# Editing a minibinder against MhqR

The target is the HTH-type transcriptional regulator MhqR from Pseudomonadota, possibly just one domain of it: MERIDTCLIALRRILRATDTYARDLAQSAGLTAVQFRVLQLIAERGRCTATEISHRMIVSQATVTALVDKLVKKGLVVREKSDTDRRQTNIILTEHGRATVDNAPDALQQQFVARFEALEDWEQSMIVASLERVATMLNAANLDASPVLDSREFRNGV

The starting design is an 84-residue minibinder: SSSSSSSSERRELVAERFEEAVREFRRRLRRNGGRSILEAIIQLQLALDLPIDEFDDDDEEDRDFYDELKSRAIDRVLDALLFA

Predicted starting complex, target first:
Amino acid sequence: MERIDTCLIALRRILRATDTYARDLAQSAGLTAVQFRVLQLIAERGRCTATEISHRMIVSQATVTALVDKLVKKGLVVREKSDTDRRQTNIILTEHGRATVDNAPDALQQQFVARFEALEDWEQSMIVASLERVATMLNAANLDASPVLDSREFRNGV
Amino acid sequence: SSSSSSSSERRELVAERFEEAVREFRRRLRRNGGRSILEAIIQLQLALDLPIDEFDDDDEEDRDFYDELKSRAIDRVLDALLFA
Repeated sequence: MERIDTCLIALRRILRATDTYARDLAQSAGLTAVQFRVLQLIAERGRCTATEISHRMIVSQATVTALVDKLVKKGLVVREKSDTDRRQTNIILTEHGRATVDNAPDALQQQFVARFEALEDWEQSMIVASLERVATMLNAANLDASPVLDSREFRNGV
Repeated sequence: SSSSSSSSERRELVAERFEEAVREFRRRLRRNGGRSILEAIIQLQLALDLPIDEFDDDDEEDRDFYDELKSRAIDRVLDALLFA
């Protein structure tokens, strides 16, 4: 088996593990994967605008509005007008939303972190360097210099 | 019967959205020579998750169907990466 085949098999296993983990986590919370991803983003920042969610997830504001409406209906988030900009609506977690994120099982992530931190320094460094290098190759340094400014890139997620 | 027809129509619509997403992924990969494979995979996963959310009506059989269809679509893409 060539080294490239072994590398691609490893990458495939990583991608499957993360997708399975995300799906199981969302299911445990009674949410779709995309609903849970929105909830986690809000939990990370404490509050978000629809514009921030739209940019971070690379989806239209209409899609964000629909997802947020579903989370509001489930009692997981609320909308709150900004004190400093009346055109801006903040989306914040309810106590139920916070509990939902906090109680979601993260055993796989915790197990990975524990195993990684038990490794010797050189092993940790080798894994980080390898993963950073792979991430660079997958994003390819010779691709468009500023994909974040590409309006087609922002529309692709809808 | 009307209800059954409606569920079958939703499943077909989701399946069509999945095939479009996979075709778009393959087009991007071919056009850009894999310029951002990770980004393309992330966008594919999102493109698969959105119709699942959009057509979710709390029917567990439909959710199981969509999850299996998504798993197959991801597998086809990952297999294509192994042969590229």

The site is mostly helical. The binder's second helix lies against target Val34, Met57, Val59 and Thr63, while its third helix and tail follow the target from Arg23 back to Leu8. Every structure and outcome here is computed, and none rests on a binding measurement. Each variant is made from the current lead and compared with it.

## Arg35→Lys, Leu50→Phe, Leu78→Arg and Leu82→Val

What happens when Arg35 and three leucines change together? Arg35 rests on target Leu143, Leu50 on Val34 and Thr63, Leu78 on Arg12 and Leu15, and Leu82 on Leu8.

The edits are predicted to diminish binding, and the variant has no reliable pose. One plausible problem is that Arg78 brings positive charge toward target Arg12.

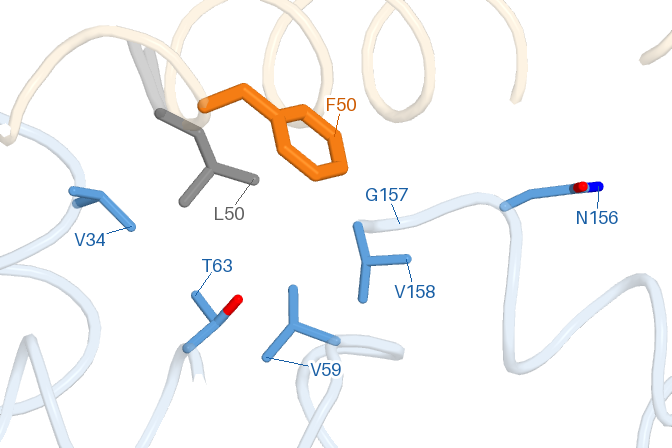
Leu50→Phe, overlaid on the earlier pose near target Val34, Val59 and Thr63, with the old side chain gray, the new one orange and target residues blue. Dashes in these pictures mark polar contacts in a single prediction; the description keeps to bonds found in a majority of the models.

## Gln43→Trp, Gln45→Ser, Leu46→Ser and Asp49→Trp

How does the second helix take two tryptophans and two serines? Leu46 sits against target Met57 and Val59. The others make only glancing contact: Gln43 with Met57 and Ile58, Gln45 with Asp19, and Asp49 with Ala33 and Val34.

Predicted binding diminishes, again without a dependable pose. Serine probably leaves Leu46's hydrophobic patch uncovered, and the tryptophans may crowd the interface.

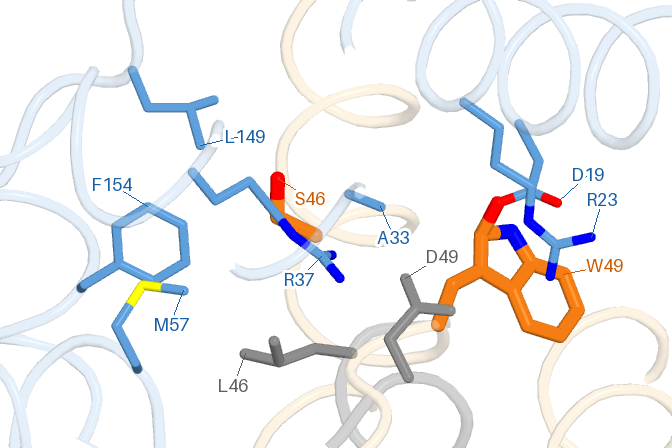
Asp49→Trp and Leu46→Ser, with target Ala33, Arg37 and Met57.

## Lys70→Arg and Ile74→Phe

What do larger side chains do on the third helix? Binder Lys70 forms a salt bridge with target Asp19, which Ile74 only grazes.

The pair is predicted to boost binding greatly, and this becomes the current lead. Arg70 keeps the bridge and lies against target Arg23 despite their like charges, while Phe74 packs on Asp19. The pose shifts, adding a hydrogen bond from Gln45 to Asp19 and bringing Asp49 onto target Ala33 and Asp53 onto Leu67. Both new side chains have broad, flat ends that probably cover the target helix better.

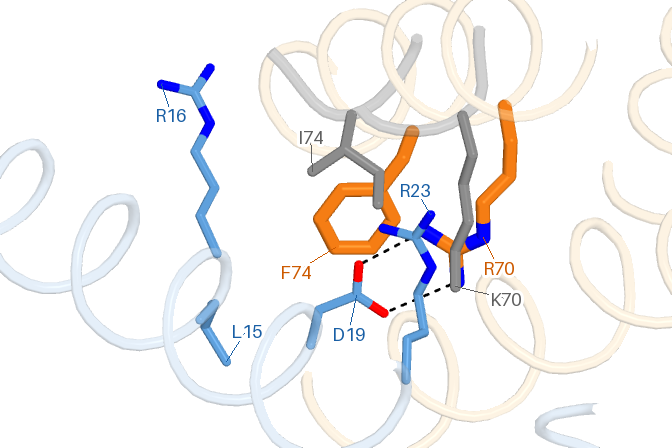
Lys70→Arg and Ile74→Phe beside target Arg16, Asp19 and Arg23.

## Leu38→Ile, Glu54→Asp, Arg70→Ser and Phe74→Leu

What if those two positions shrink, alongside two conservative swaps? Arg70 and Phe74 meet target Asp19, Leu38 leans on Leu138, and Glu54 brushes the target's Lys70.

A large drop in binding is predicted, and no convincing pose emerges. Serine cannot form the salt bridge and leucine offers less surface than phenylalanine, either of which could contribute.

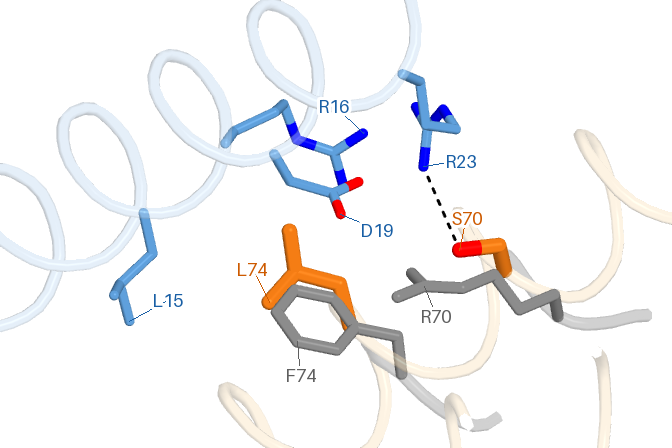
Phe74→Leu and Arg70→Ser near target Arg16, Asp19 and Arg23.

## Ser36→Trp and Glu54→Asp

How do a bulkier loop residue and a shorter acid fare? Ser36 sits against target Asn139, and Glu54 just reaches target Lys70.

Together they are predicted to diminish binding sharply, leaving the pose uncertain. Tryptophan may not fit so close to the target, although Asp54 also appears in the previous variant and cannot be cleared.

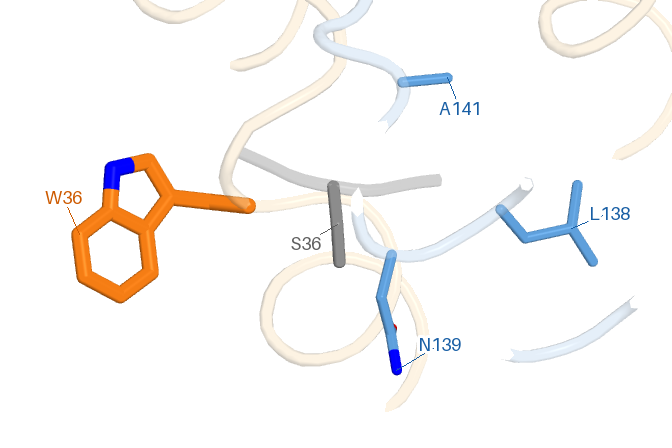
Ser36→Trp, overlaid on the earlier pose by target Leu138, Asn139 and Ala141.

## Gln45→Lys, Pro51→Ile, Asp75→Asn and Leu82→Phe

What comes of edits spread over two helices and the tail? Gln45 hydrogen-bonds to target Asp19, Asp75 forms a salt bridge with Arg16, and Leu82 now rests on Arg12. Pro51 has no lasting target contact.

This set is predicted to boost binding and becomes the current lead. Phe82 nestles among target Leu8, Leu11, Arg12, Leu15 and Leu138, with a backbone hydrogen bond to Arg12. Asn75 hydrogen-bonds to Arg16, Lys45 packs on Asp19, and Ile51 stays off the target. In the shifted pose, Ala84 reaches target Asp5 while Ile41 leaves Leu15. Filling the leucine-rich pocket is the likeliest gain, though removing a helix proline could also help.

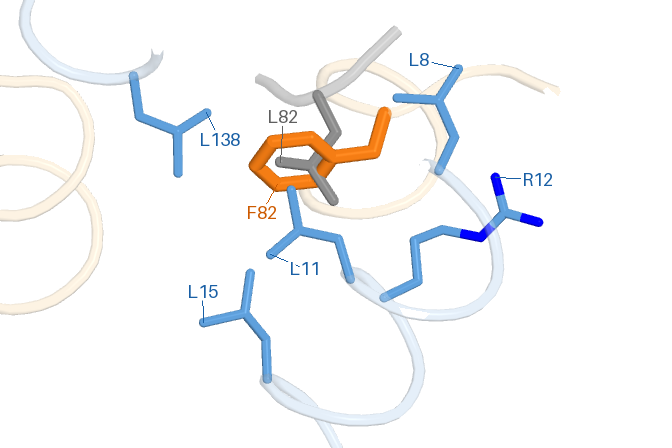
Leu82→Phe among target Leu8, Leu11, Arg12, Leu15 and Leu138.

## Arg70→Lys and Phe74→Ile

With those edits in place, what does restoring the original pair do? Arg70 touches target Asp19 and Arg23, and Phe74 lies on Asp19.

The reversal is predicted to diminish binding. Lys70 keeps the salt bridge but not the Arg23 contact, and Ile74 loses its hold on the target. Asn75 also parts from Arg16 as the pose moves. The pair's value therefore seems to lie in packing beyond the salt bridge.

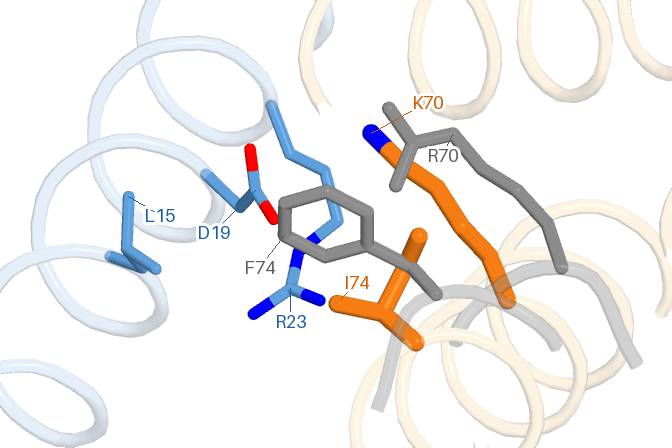
Arg70→Lys and Phe74→Ile with target Leu15, Asp19 and Arg23.

## Asp49→Glu, Glu54→Tyr, Arg63→Gln and Ala84→Gln

How do edits around the rim play out? Asp49 rests on target Ala33, Glu54 skims target Lys70, Arg63 sits near the like-charged Lys74, and Ala84 tucks against Asp5, Leu8 and Ile9.

Predicted binding falls steeply, with no trustworthy pose. Any relief from removing Arg63's charge appears to be outweighed, perhaps because the other three side chains all grow.

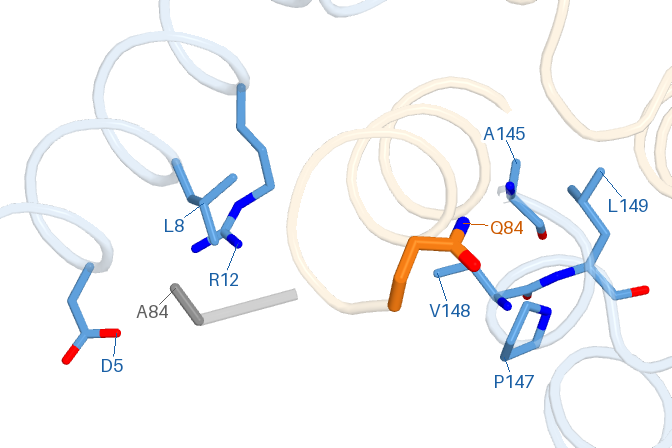
Ala84→Gln, overlaid on the earlier pose near target Asp5, Leu8 and Arg12.

## Leu13→Ile and Glu24→Ala

Do these first-helix positions matter? Neither Leu13 nor Glu24 makes steady contact with the target.

Binding is predicted to stay about the same, so the current lead stands. The replacements do not engage the target either. The pose shifts and loses Phe82's backbone hydrogen bond and Ala84's contact with Asp5, suggesting that neither is essential.

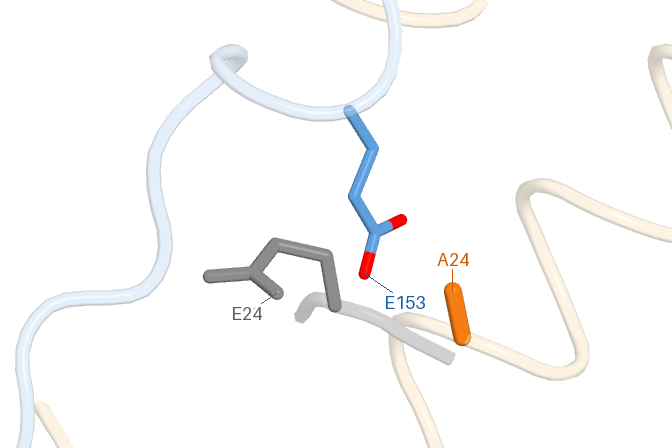
Glu24→Ala with target Glu153.

## Leu46→Val, Asp53→Arg, Asp67→Glu and Val77→Ile

What does a charge reversal do alongside three milder swaps? Asp53 hydrogen-bonds to target Thr32 and Gln35 and forms a salt bridge with target Lys70. Leu46 covers Met57 and Val59, Asp67 pairs with Arg23, and Val77 has no regular partner.

The variant is predicted to diminish binding severely and settles into no clear pose. Arg53 is the main suspect, since it puts positive charge beside a lysine and is unlikely to reproduce aspartate's hydrogen bonds.

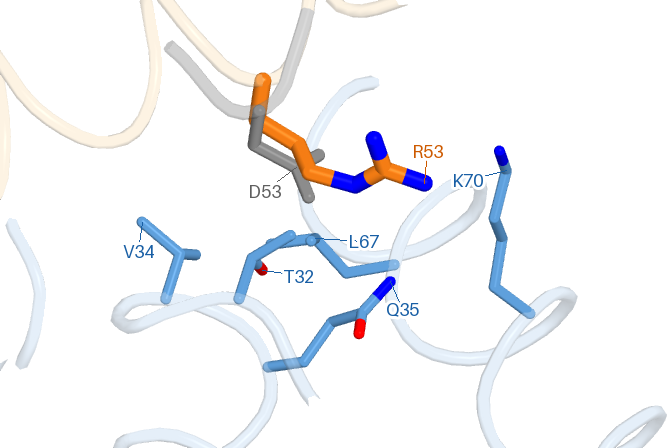
Asp53→Arg amid target Thr32, Val34, Gln35, Leu67 and Lys70.

## Glu19→Asp, Lys45→Ile, Phe82→Leu and Ala84→Leu

How does a tail with two new leucines fare, along with two helix edits? Phe82 fills the pocket around target Leu11, Ala84 meets Asp5, Leu8 and Ile9, and Lys45 lies on target Asp19. Binder Glu19 stays clear of the interface.

These edits are predicted to diminish binding. Leu82 only brushes Leu8, Ile9 and Arg12, Leu84 grazes Leu8, and Ile45 hardly reaches target Asp19. The looser tail is a likely cause, consistent with the pocket preferring an aromatic ring.

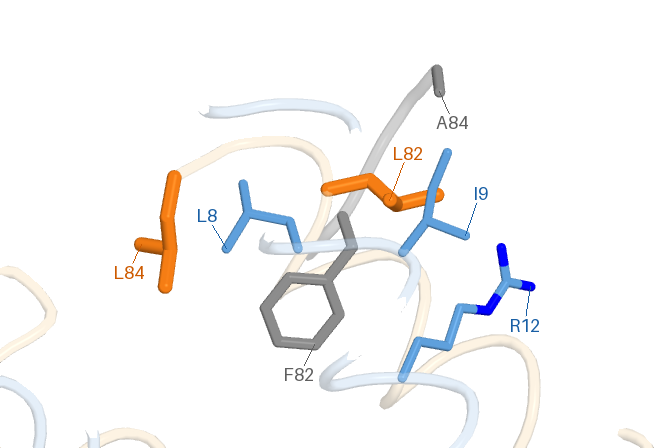
Phe82→Leu and Ala84→Leu by target Leu8, Ile9 and Arg12, with the old binder overlaid on the new pose.

## Ile37→Gln, Leu38→Gln, Ile41→Val and Arg70→Lys

What if the second helix begins with polar residues and position 70 returns to lysine? Ile37 shares a backbone hydrogen bond with target Leu138, Leu38 packs on Ala135 and Leu138, and Ile41 skims Leu15. Arg70 contacts Asp19 and Arg23.

The predicted loss of binding is large. Gln37 moves to target Asn142, Gln38 only grazes Asn139 and Val148, and Val41 loses touch. Lys70 retains just its salt bridge, and Phe82 slips off Leu15. Glutamine probably suits the nonpolar surface around Leu138 poorly.

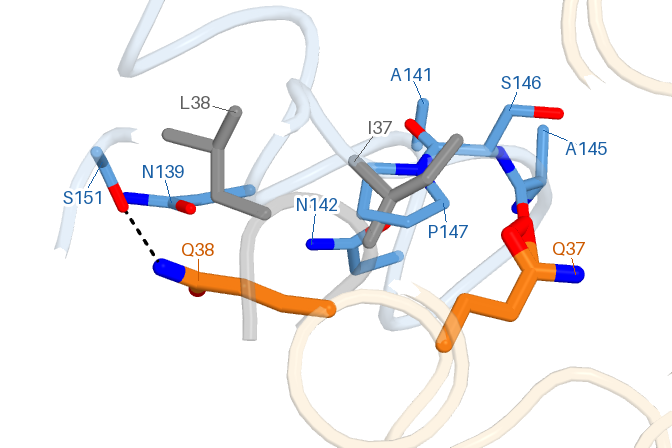
Leu38→Gln and Ile37→Gln near target Asn139, Ala141 and Asn142.

## Phe74→His and Ala84→Leu

What follows from a different ring at 74 and a larger last residue? Phe74 rests on target Asp19, and Ala84 on Asp5, Leu8 and Ile9.

This pair is predicted to diminish binding greatly. His74 still packs on Asp19, but Leu84 finds no stable contact, and Phe82 loses Leu15 and its backbone hydrogen bond. Leucine may be too large for the tail to seat, though the more polar histidine could share the blame.

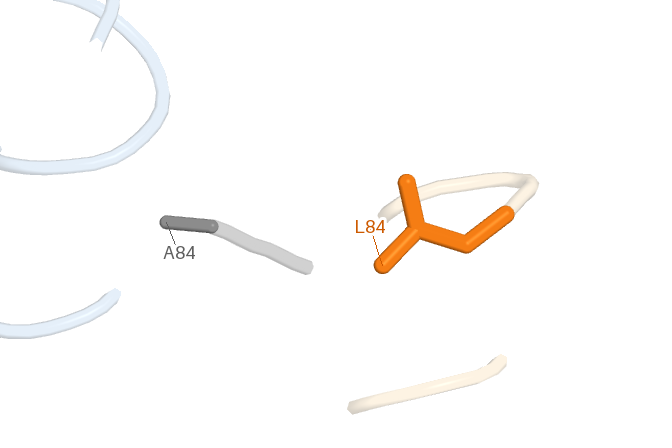
Ala84→Leu, with the old binder overlaid on the new pose and no target residue near enough to draw.

## Asp56→Met and Arg76→Lys

How much do two peripheral residues count? Asp56, in a loop, touches target Thr32, while Arg76 has no steady target contact.

The modelled effect is diminished binding. Neither replacement holds onto the target, and the pose shifts. Losing the Thr32 contact may matter, but the contacts explain this result only weakly.

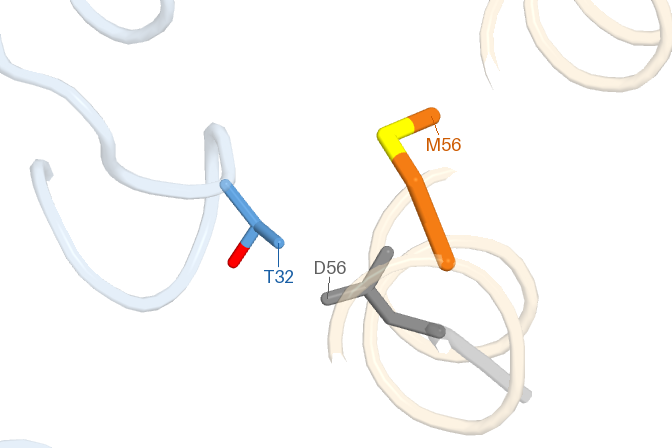
Asp56→Met beside target Thr32.

## Leu46→His and Asp53→Ala

What happens when one position gains polarity and another sheds it? Leu46 packs on target Met57 and Val59, and Asp53 bonds with target Thr32, Gln35 and Lys70.

Binding is predicted to diminish substantially. His46 leaves Val59 but hydrogen-bonds to target Arg37 and the backbone of Met57. Ala53 touches only Val34, and Asp56 takes over the salt bridge to Lys70. These new bonds apparently cannot make up for the lost polar network and packing.

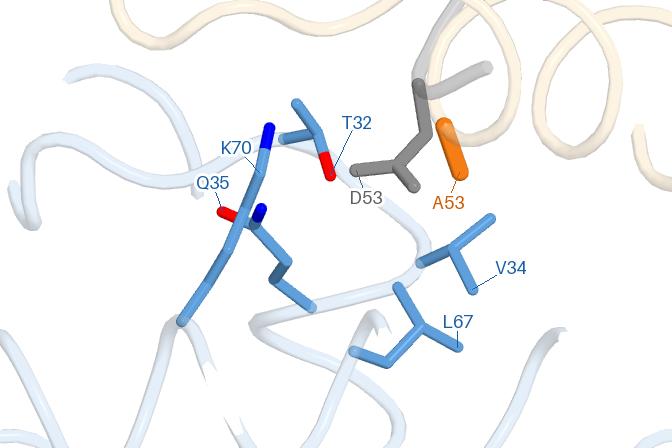
Asp53→Ala amid target Thr32, Val34, Gln35, Leu67 and Lys70.

## Val22→Trp and Leu81→Phe

What do aromatic rings do at these two positions? Val22 makes no steady target contact, and Leu81 lightly touches target Leu149.

They are predicted to diminish binding. Neither ring engages the target, and although Phe74 reaches Leu15, Asn75 stops packing on Arg16 and the tail loses contacts. The added bulk may disturb the binder's own packing.

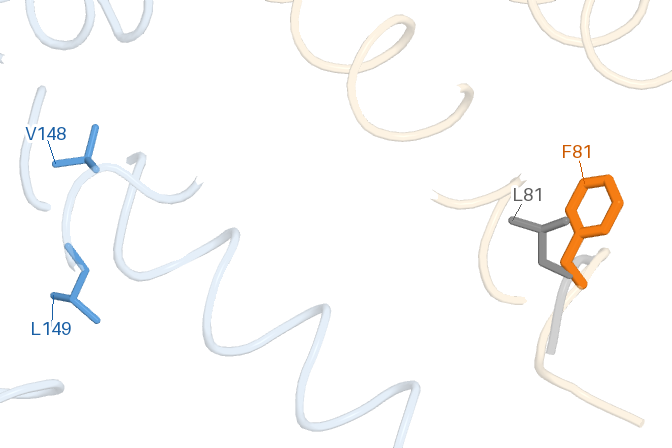
Leu81→Phe near target Val148 and Leu149.

## The best design

The best design overall carries Gln45→Lys, Pro51→Ile, Lys70→Arg, Ile74→Phe, Asp75→Asn and Leu82→Phe. Its interface is confidently modelled, and it is predicted to bind far better than the start.

Its sequence is: SSSSSSSSERRELVAERFEEAVREFRRRLRRNGGRSILEAIIQLKLALDLIIDEFDDDDEEDRDFYDELRSRAFNRVLDALFFA

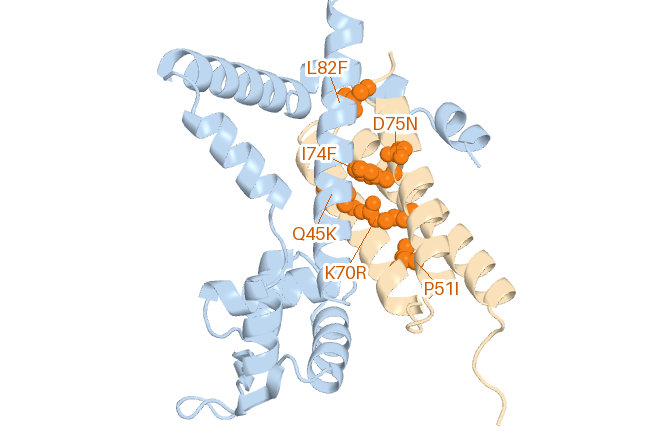
The whole final complex, with the target pale blue, the binder pale orange and side chains that differ from the start as orange spheres.

## What MhqR wants from a binder

The predictions favor broad side chains along the target's first helix. The clearest case is binder Arg70 with Phe74 over target Asp19 and Arg23, a pair tested in both directions. Phe82 suits the leucine-rich pocket, with a small Ala84 beyond it. Between these sites, Leu78 covers target Leu15, Asn75 hydrogen-bonds to Arg16, and Asp79 pairs with Arg12.

On the binder's second helix, they favor an aspartate at 53 for target Thr32, Gln35 and Lys70. They also favor nonpolar residues at 37 and 38 by target Leu138, and leucines at 46 and 50 against Met57, Val59, Val34 and Thr63.

The changes to avoid appear to be polar residues on those hydrophobic patches, loss of the acid at 53, positive charge at 78, and extra bulk at 36 or 84. Because every variant combines edits, each single-position preference remains an inference.